# Minibinder variants against a Hyphomicrobiales DUF86 domain-containing protein

Target sequence: MAREVRHFIADIIRAITVVDQAVGGKSFDDYQRDSVLRFAIERAIEIVSEASRRIPDELLAVRPEIEWRRVRGIGNVLRHEYHGLSDKIIWGVVVDELPKLRIAMQAIDEAAAKD

Starting binder sequence: SNPYFEVLEEKVEAFDRLDELEARLIAEGLTPPAAKRALRAGDGENGRLAQEPFRRLDRIRRRFRRLFRASQ

A model of the two together, with the target as the first chain:
């Protein structure tokens, strides 16, 4: 049980790390001009979203400041609509939300390790 | 914080509802493509129920365009 959940937590942290490396030093304008980067980031967000749906609510509750319904749901929007979210929404997720999510995932991983 | 996250949440709800209705049709024996066509067409009870989330997605698209124009 705890080992399976930690695999999903690790997938999330790995995906966030890939996004950080891909967008390091880039602006929103750079992001808009690079269609390969946009595709890679949208796929990484889908991975984060799918893995977050496999984490029990009781563990997610360790970090209640995260809007977990949004995290769990964004991947479904992207699966239904290629580029179904504007570049500004995706960039906002990358810049404003993924750093907070990484910190939350680290705390949740520690909680899962104790069980 | 980001006004676009409200748009995201509304899209999540609408697509989750459509997925639920599609799953009902698949359980009744339709293939995924046939289920999608029936929902879009408004066929039967599930197709009729699908029209509200489709209308919501259309309203979101129009509202989303207005927000981007206003921000220029």
């Amino acid at each position: 049980m705890a080992r399976e959940v930690r695999h999903f937590i690790a997938d999330i942290i790995r995906a966030i790390t890939v996004v950080d490396q891909a967008v390091g030093g880039k602006s929103f304008d750079d992001y808009q001009r690079d269609s390969v980067l946009r595709f890679a980031i949208e796929r990484a967000i889908e991975i984060v979203s799918e893995a977050s749906r496999r984490i029990p609510d009781e563990l997610l509750a360790v970090r209640p400041e995260i809007e977990w319904r949004r995290v769990r749901g964004i991947g479904n929007v992207l699966r239904h609509e290629y580029h179904g979210l504007s570049d500004k929404i995706i960039w906002g997720v990358v810049v404003d939300e993924l750093p907070k999510l990484r910190i939350a995932m680290q705390a949740i991983d520690e909680a899962a390790a104790k069980d | 914080s980001n006004p676009y996250f409200e748009v995201l949440e509304e899209k999540v709800e609408a697509f989750d509802r459509l997925d639920e209705l599609e799953a009902r049709l698949i359980a009744e024996g339709l293939t995924p493509p046939a289920a999608k066509r029936a929902l879009r067409a408004g066929d039967g009870e599930n197709g009729r129920l699908a029209q509200e989330p489709f209308r919501r997605l259309d309203r979101i698209r129009r509202r989303f365009r207005r927000l981007f124009r206003a921000s220029q």

All structures here are computed, and the effect of each mutation is inferred from those predictions rather than measured.

Round 1. With F5->D and D19->T, the binder likely ranks below its parent, the starting design. In the parent's first helix, F5 lies against target R70 and E97, and D19 hydrogen-bonds to target N76 and H80. The variant cannot be placed reliably on the target, and this round alone does not separate the two mutations.

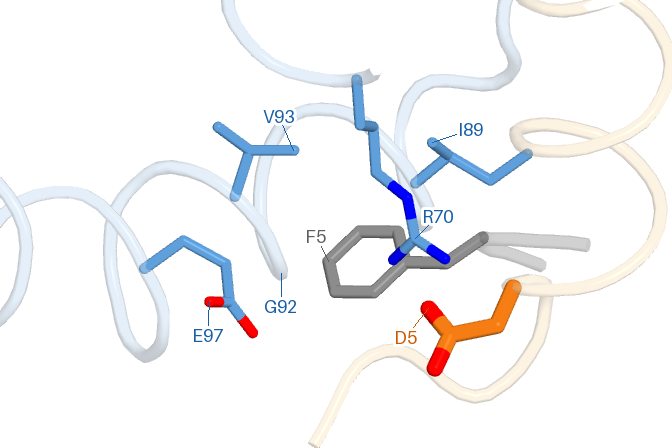
F5->D near target R70, I89, G92, V93 and E97, with the old side chain in gray, the new one in orange and target residues in blue. Throughout, dashed lines are the polar contacts of just the one model drawn; a bond that most other predictions lack is treated as absent in the text.

Round 2. In the prediction, the D19->T variant seems to bind the target less strongly than the parent. No dependable pose emerges, even with binder F5 intact. Threonine is uncharged and branches close to the backbone, so it may fail to reproduce aspartate's hydrogen bonds to target N76 and H80.

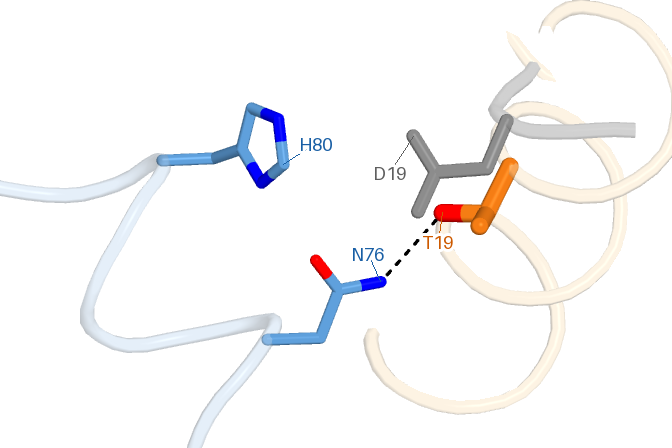
D19->T beside target N76 and H80.

Round 3. Engineered into the parent, the D19->G mutation is predicted to loosen binding. The variant's placement is uncertain. Glycine has no side chain to offer target N76 and H80 and tends to destabilize helices, and either could contribute.

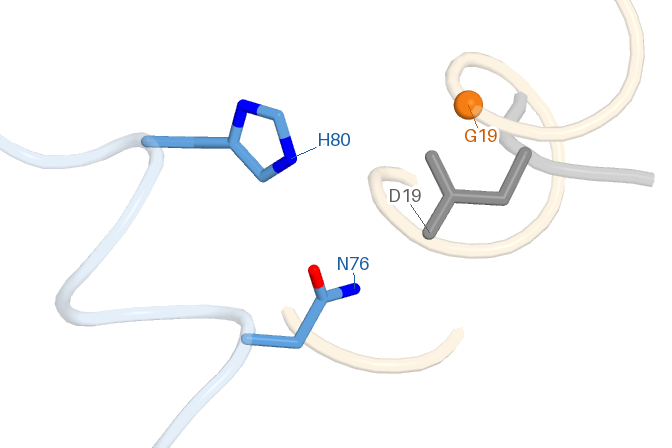
D19->G with target N76 and H80.

Round 4. What is modeled here is K11->I with D19->I, and the pair appears to impair binding. In the parent, K11 on helix 1 rests on target V77, forms a salt bridge with E81 and hydrogen-bonds to the G84 backbone. Isoleucine cannot supply the polar contacts of either binder position, but the variant has no reliable pose and neither mutation can be singled out.

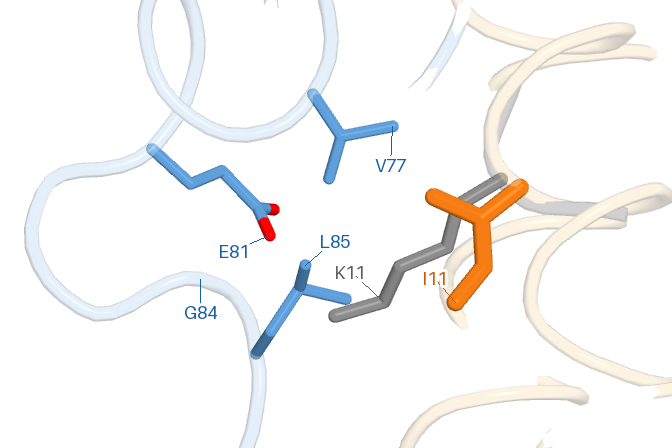
K11->I near target V77, E81, G84 and L85, with the variant laid onto the parent's pose.

Round 5. With D19->Y, the binder likely ranks below the parent. Its position on the target is again unresolved. Tyrosine can hydrogen-bond, but its hydroxyl sits much farther out than aspartate's carboxylate. Together with the threonine and glycine results, this suggests that target N76 and H80 prefer a short, acidic partner.

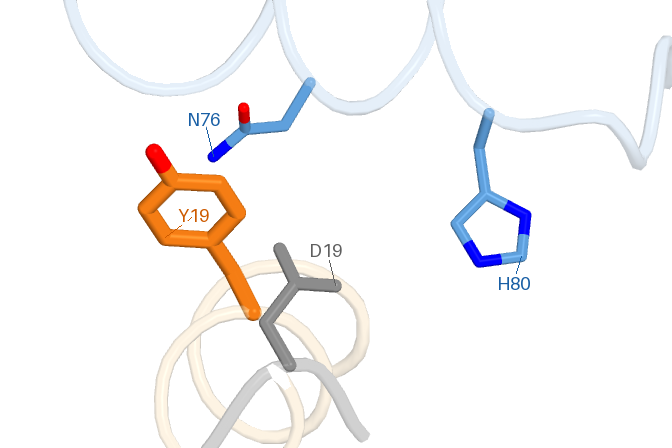
D19->Y next to target N76 and H80.

Round 6. As modeled, the F15->I variant seems to bind less strongly than the parent. The F15 ring, on binder helix 1, lies across target V77, H80 and E81, while the variant yields no trustworthy pose. Isoleucine is also hydrophobic, so the ring's reach and flat face probably matter.

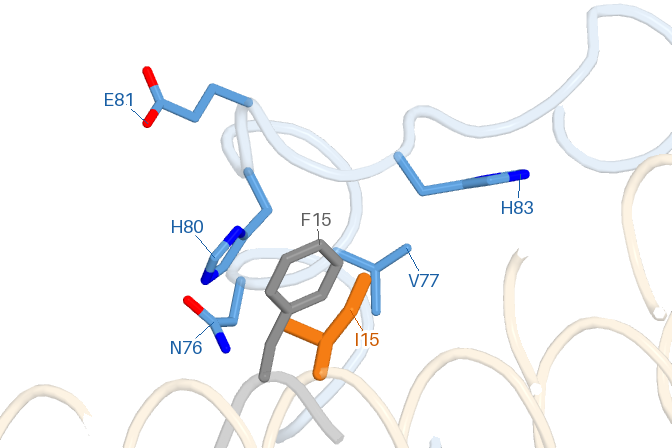
F15->I among target N76, V77, H80, E81 and H83.

Round 7. Introduced into the parent, F68->A is expected to preserve binding. Neither side chain at this helix 3 position keeps a steady contact with the target, which fits the outcome. A salt bridge appears between binder E13 and target R69 without evident benefit, and the starting design remains the parent.

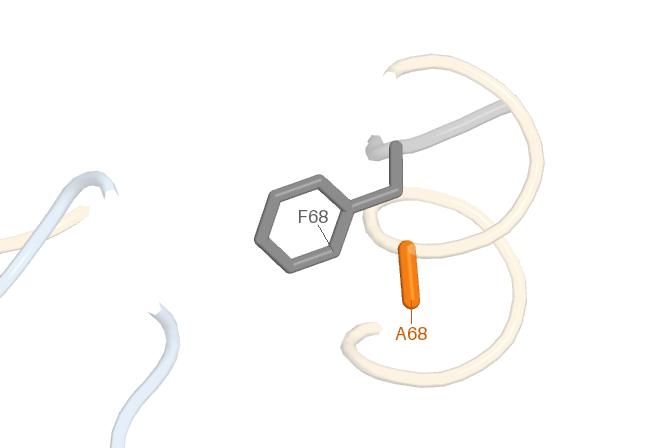
F68->A, with the parent laid onto the variant's pose and no target residue close enough to draw.

Round 8. The mutation modeled here is F15->Y, and it appears to enhance binding. Tyrosine keeps the ring against target V77, H80 and E81 and adds a hydrogen bond to E81, a plausible source of the gain. Elsewhere, binder F5, L8 and K11 gain packing against target G92, I89 and E81 respectively, while K11 loses its bond to the target G84 backbone. This variant becomes the parent.

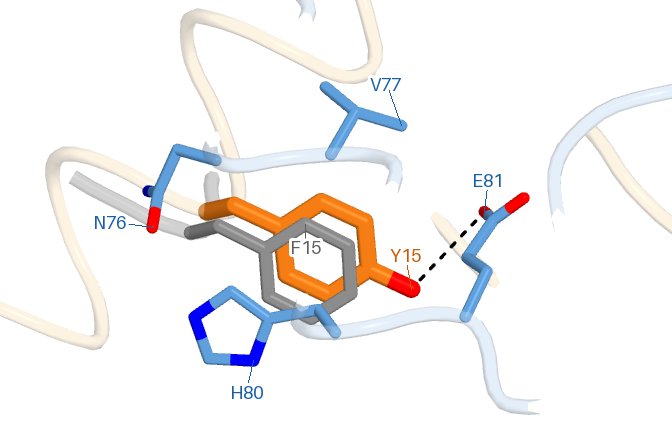
F15->Y among target N76, V77, H80 and E81.

Round 9. With E9->D, the binder likely ranks above the parent. In the current parent, E9 on helix 1 sits near the like charge of target E67, whereas D9 forms a salt bridge with target R70. The shorter acid may engage the arginine while avoiding repulsion from the glutamate. D9 is carried forward.

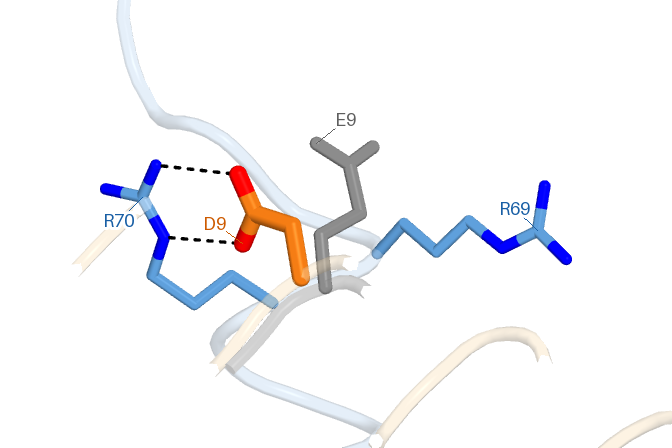
E9->D beside target R69 and R70.

Round 10. The F64->E variant seems, in the prediction, to bind more strongly than the parent. On binder helix 3, F64 leans on target S86 and I89. E64 still touches S86 and hydrogen-bonds to its backbone, suggesting that a polar group suits this spot. Binder V7 and K11 also pick up contacts with target I89 and L85 respectively. E64 joins the parent.

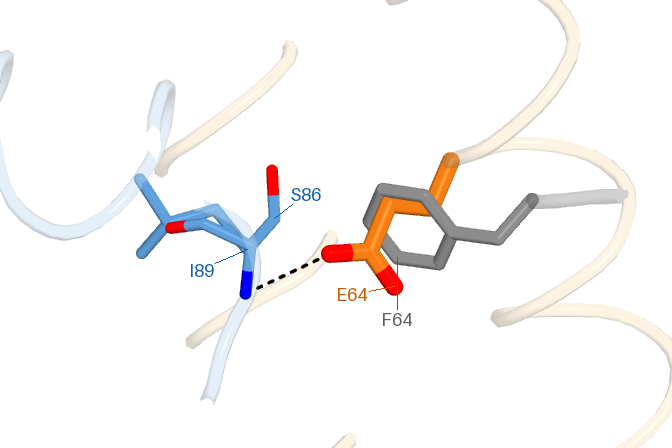
F64->E with target S86 and I89.

Round 11. Built into the parent, D9->W is predicted to loosen binding greatly. Tryptophan lies against target R70 in place of the salt bridge, and binder F5 and L8 both lose touch with that arginine. Binder K11 also leaves target L85, while binder F68 reaches target S86. The bulky indole probably disturbs the packing around R70 as well as removing its charge partner.

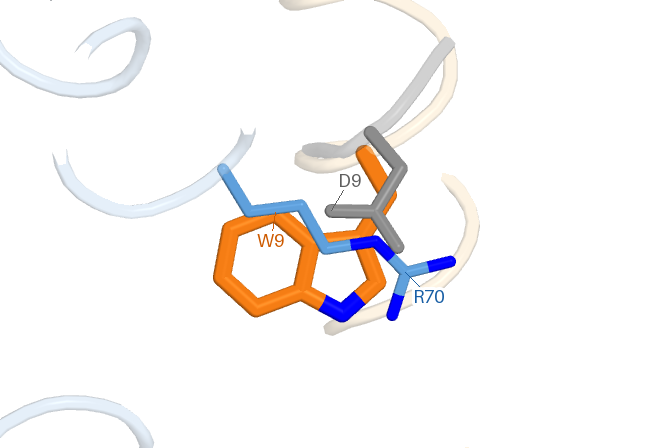
D9->W beside target R70.

Round 12. What is modeled in this case is Y4->F with I60->L, and together they appear to enhance binding. F4 on helix 1 meets target K88 and I89 just as tyrosine does, and position 60 on helix 3 has no lasting target contact in either form. Binder V7 loses its contact with target I89. The contacts do not explain the gain or show which mutation supplies it, and both are carried forward.

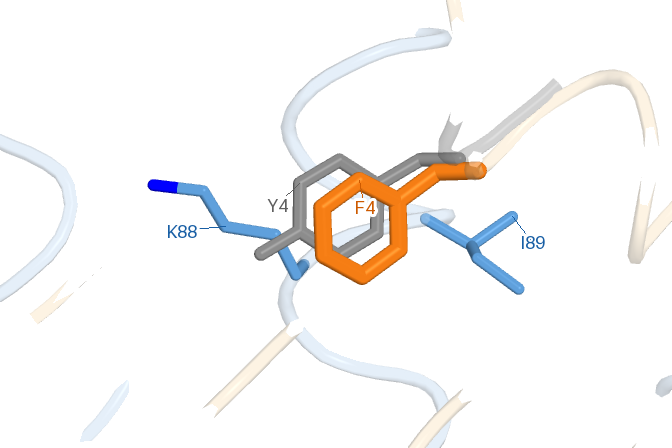
Y4->F next to target K88 and I89.

Round 13. With L8->F, the binder likely ranks far below the parent. L8 on helix 1 nestles among target R70, I74, V77 and I89, and phenylalanine keeps all of these but I89. Binder F5 also loses target G92, and binder V12 loses target V77. The ring may be too large for the site, shifting its neighbors on the helix.

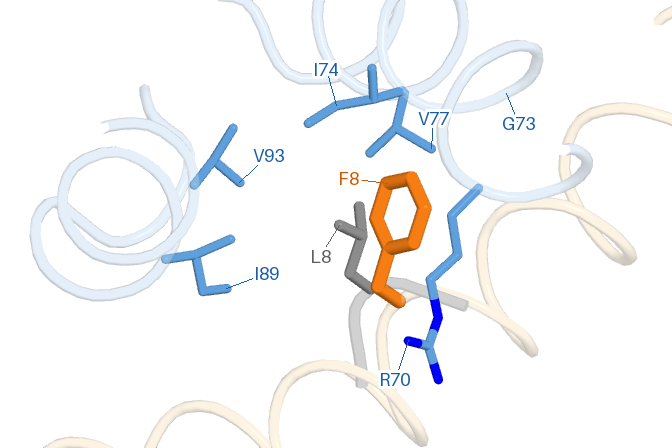
L8->F among target R70, G73, I74, V77, I89 and V93.

Round 14. As computed, the R65->W variant seems to bind about as strongly as the parent. Neither residue at this helix 3 position engages the target consistently, which may be why such different chemistry is tolerated. The parent keeps R65.

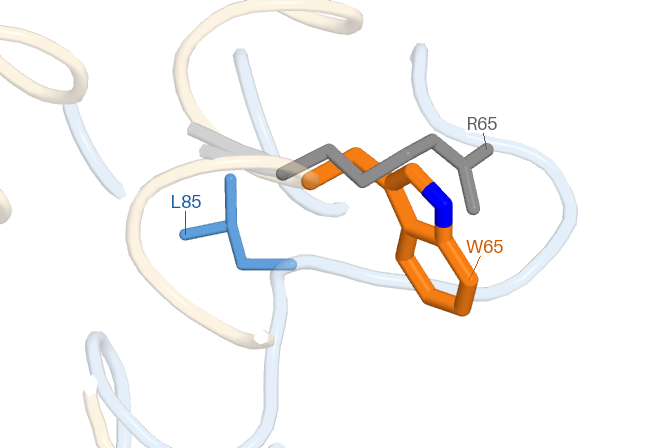
R65->W with target L85.

Round 15. Engineered into the parent, F5->E is expected to loosen binding. Binder F5 spans target R70, G92, V93, D96 and E97. Glutamate packs only against R70, forming a salt bridge there but bringing its charge close to E97. Binder L8 also loses target V77. Lost packing and repulsion probably outweigh the new ion pair.

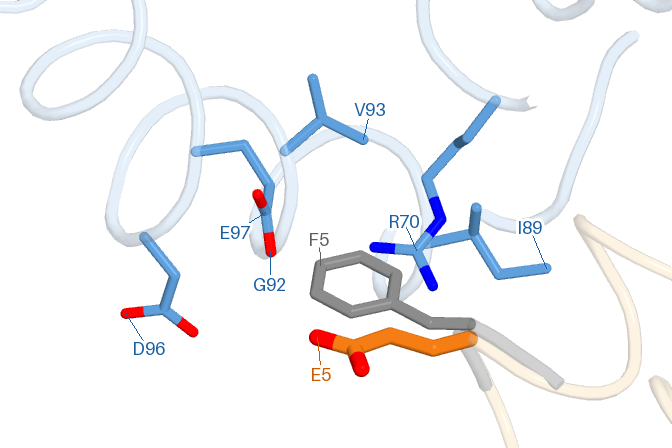
F5->E near target R70, I89, G92, V93, D96 and E97.

Round 16. The mutation modeled is F68->H, and it appears to leave binding unaffected. In this parent, F68 rests against target F28 and K88, while histidine instead hydrogen-bonds to target D87. The exchange may be even, or the position may contribute little, as the alanine in round 7 also suggests. The parent keeps F68.

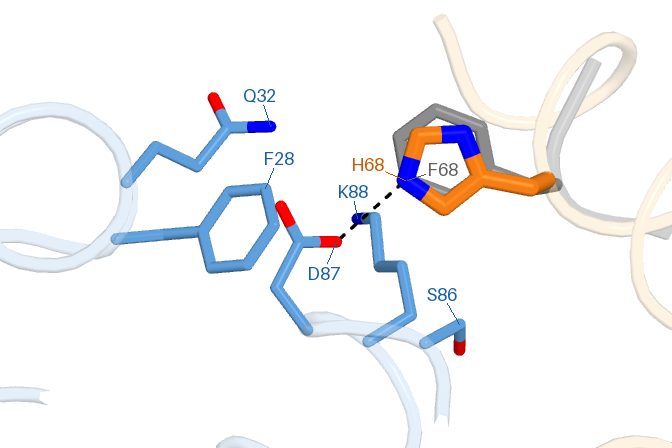
F68->H near target F28, Q32, S86, D87 and K88.

The best design of the series is the round 12 variant, which carries Y4->F, E9->D, F15->Y, I60->L and F64->E. It ranks far above the starting design, and its interface is predicted with confidence.

Final binder sequence: SNPFFEVLDEKVEAYDRLDELEARLIAEGLTPPAAKRALRAGDGENGRLAQEPFRRLDRLRRRERRLFRASQ

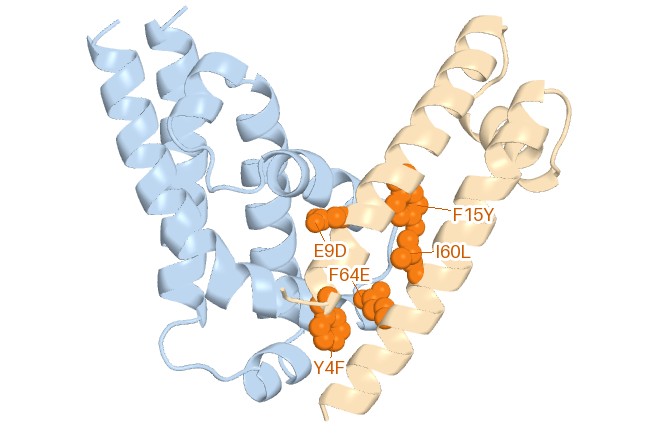
The final complex, with the target in pale blue, the binder in pale orange and the side chains that differ from the start as orange spheres.

The predictions favor a binder whose first helix carries most of the interface on a closely fitted hydrophobic face. Binder F4 meets target K88 and I89, and the F5 ring covers target R70, G92, V93, D96 and E97. Binder L8 fits among target R70, I74, V77 and I89, while V12, which is never varied, lies over target G73 and V77.

Around that face, the predictions favor polar groups of suitable reach: aspartate at 9 for target R70, tyrosine at 15 to pack on target V77 and H80 and bond to E81, and aspartate at 19 for target N76 and H80. Binder K11 and R61 also form salt bridges with target E81, though neither is tested alone. On helix 3, glutamate is preferred to phenylalanine at 64. The reason is uncertain, since in the final design it touches target I89, lies near the like charge of E81 and lacks the bond to S86. Binder positions 65 and 68 tolerate the mutations tried.

The changes to avoid most, by these predictions, are bulky aromatics at binder positions 8 and 9. An acid at 5, loss of the ring at 15 and replacement of the aspartate at 19 are also expected to weaken binding.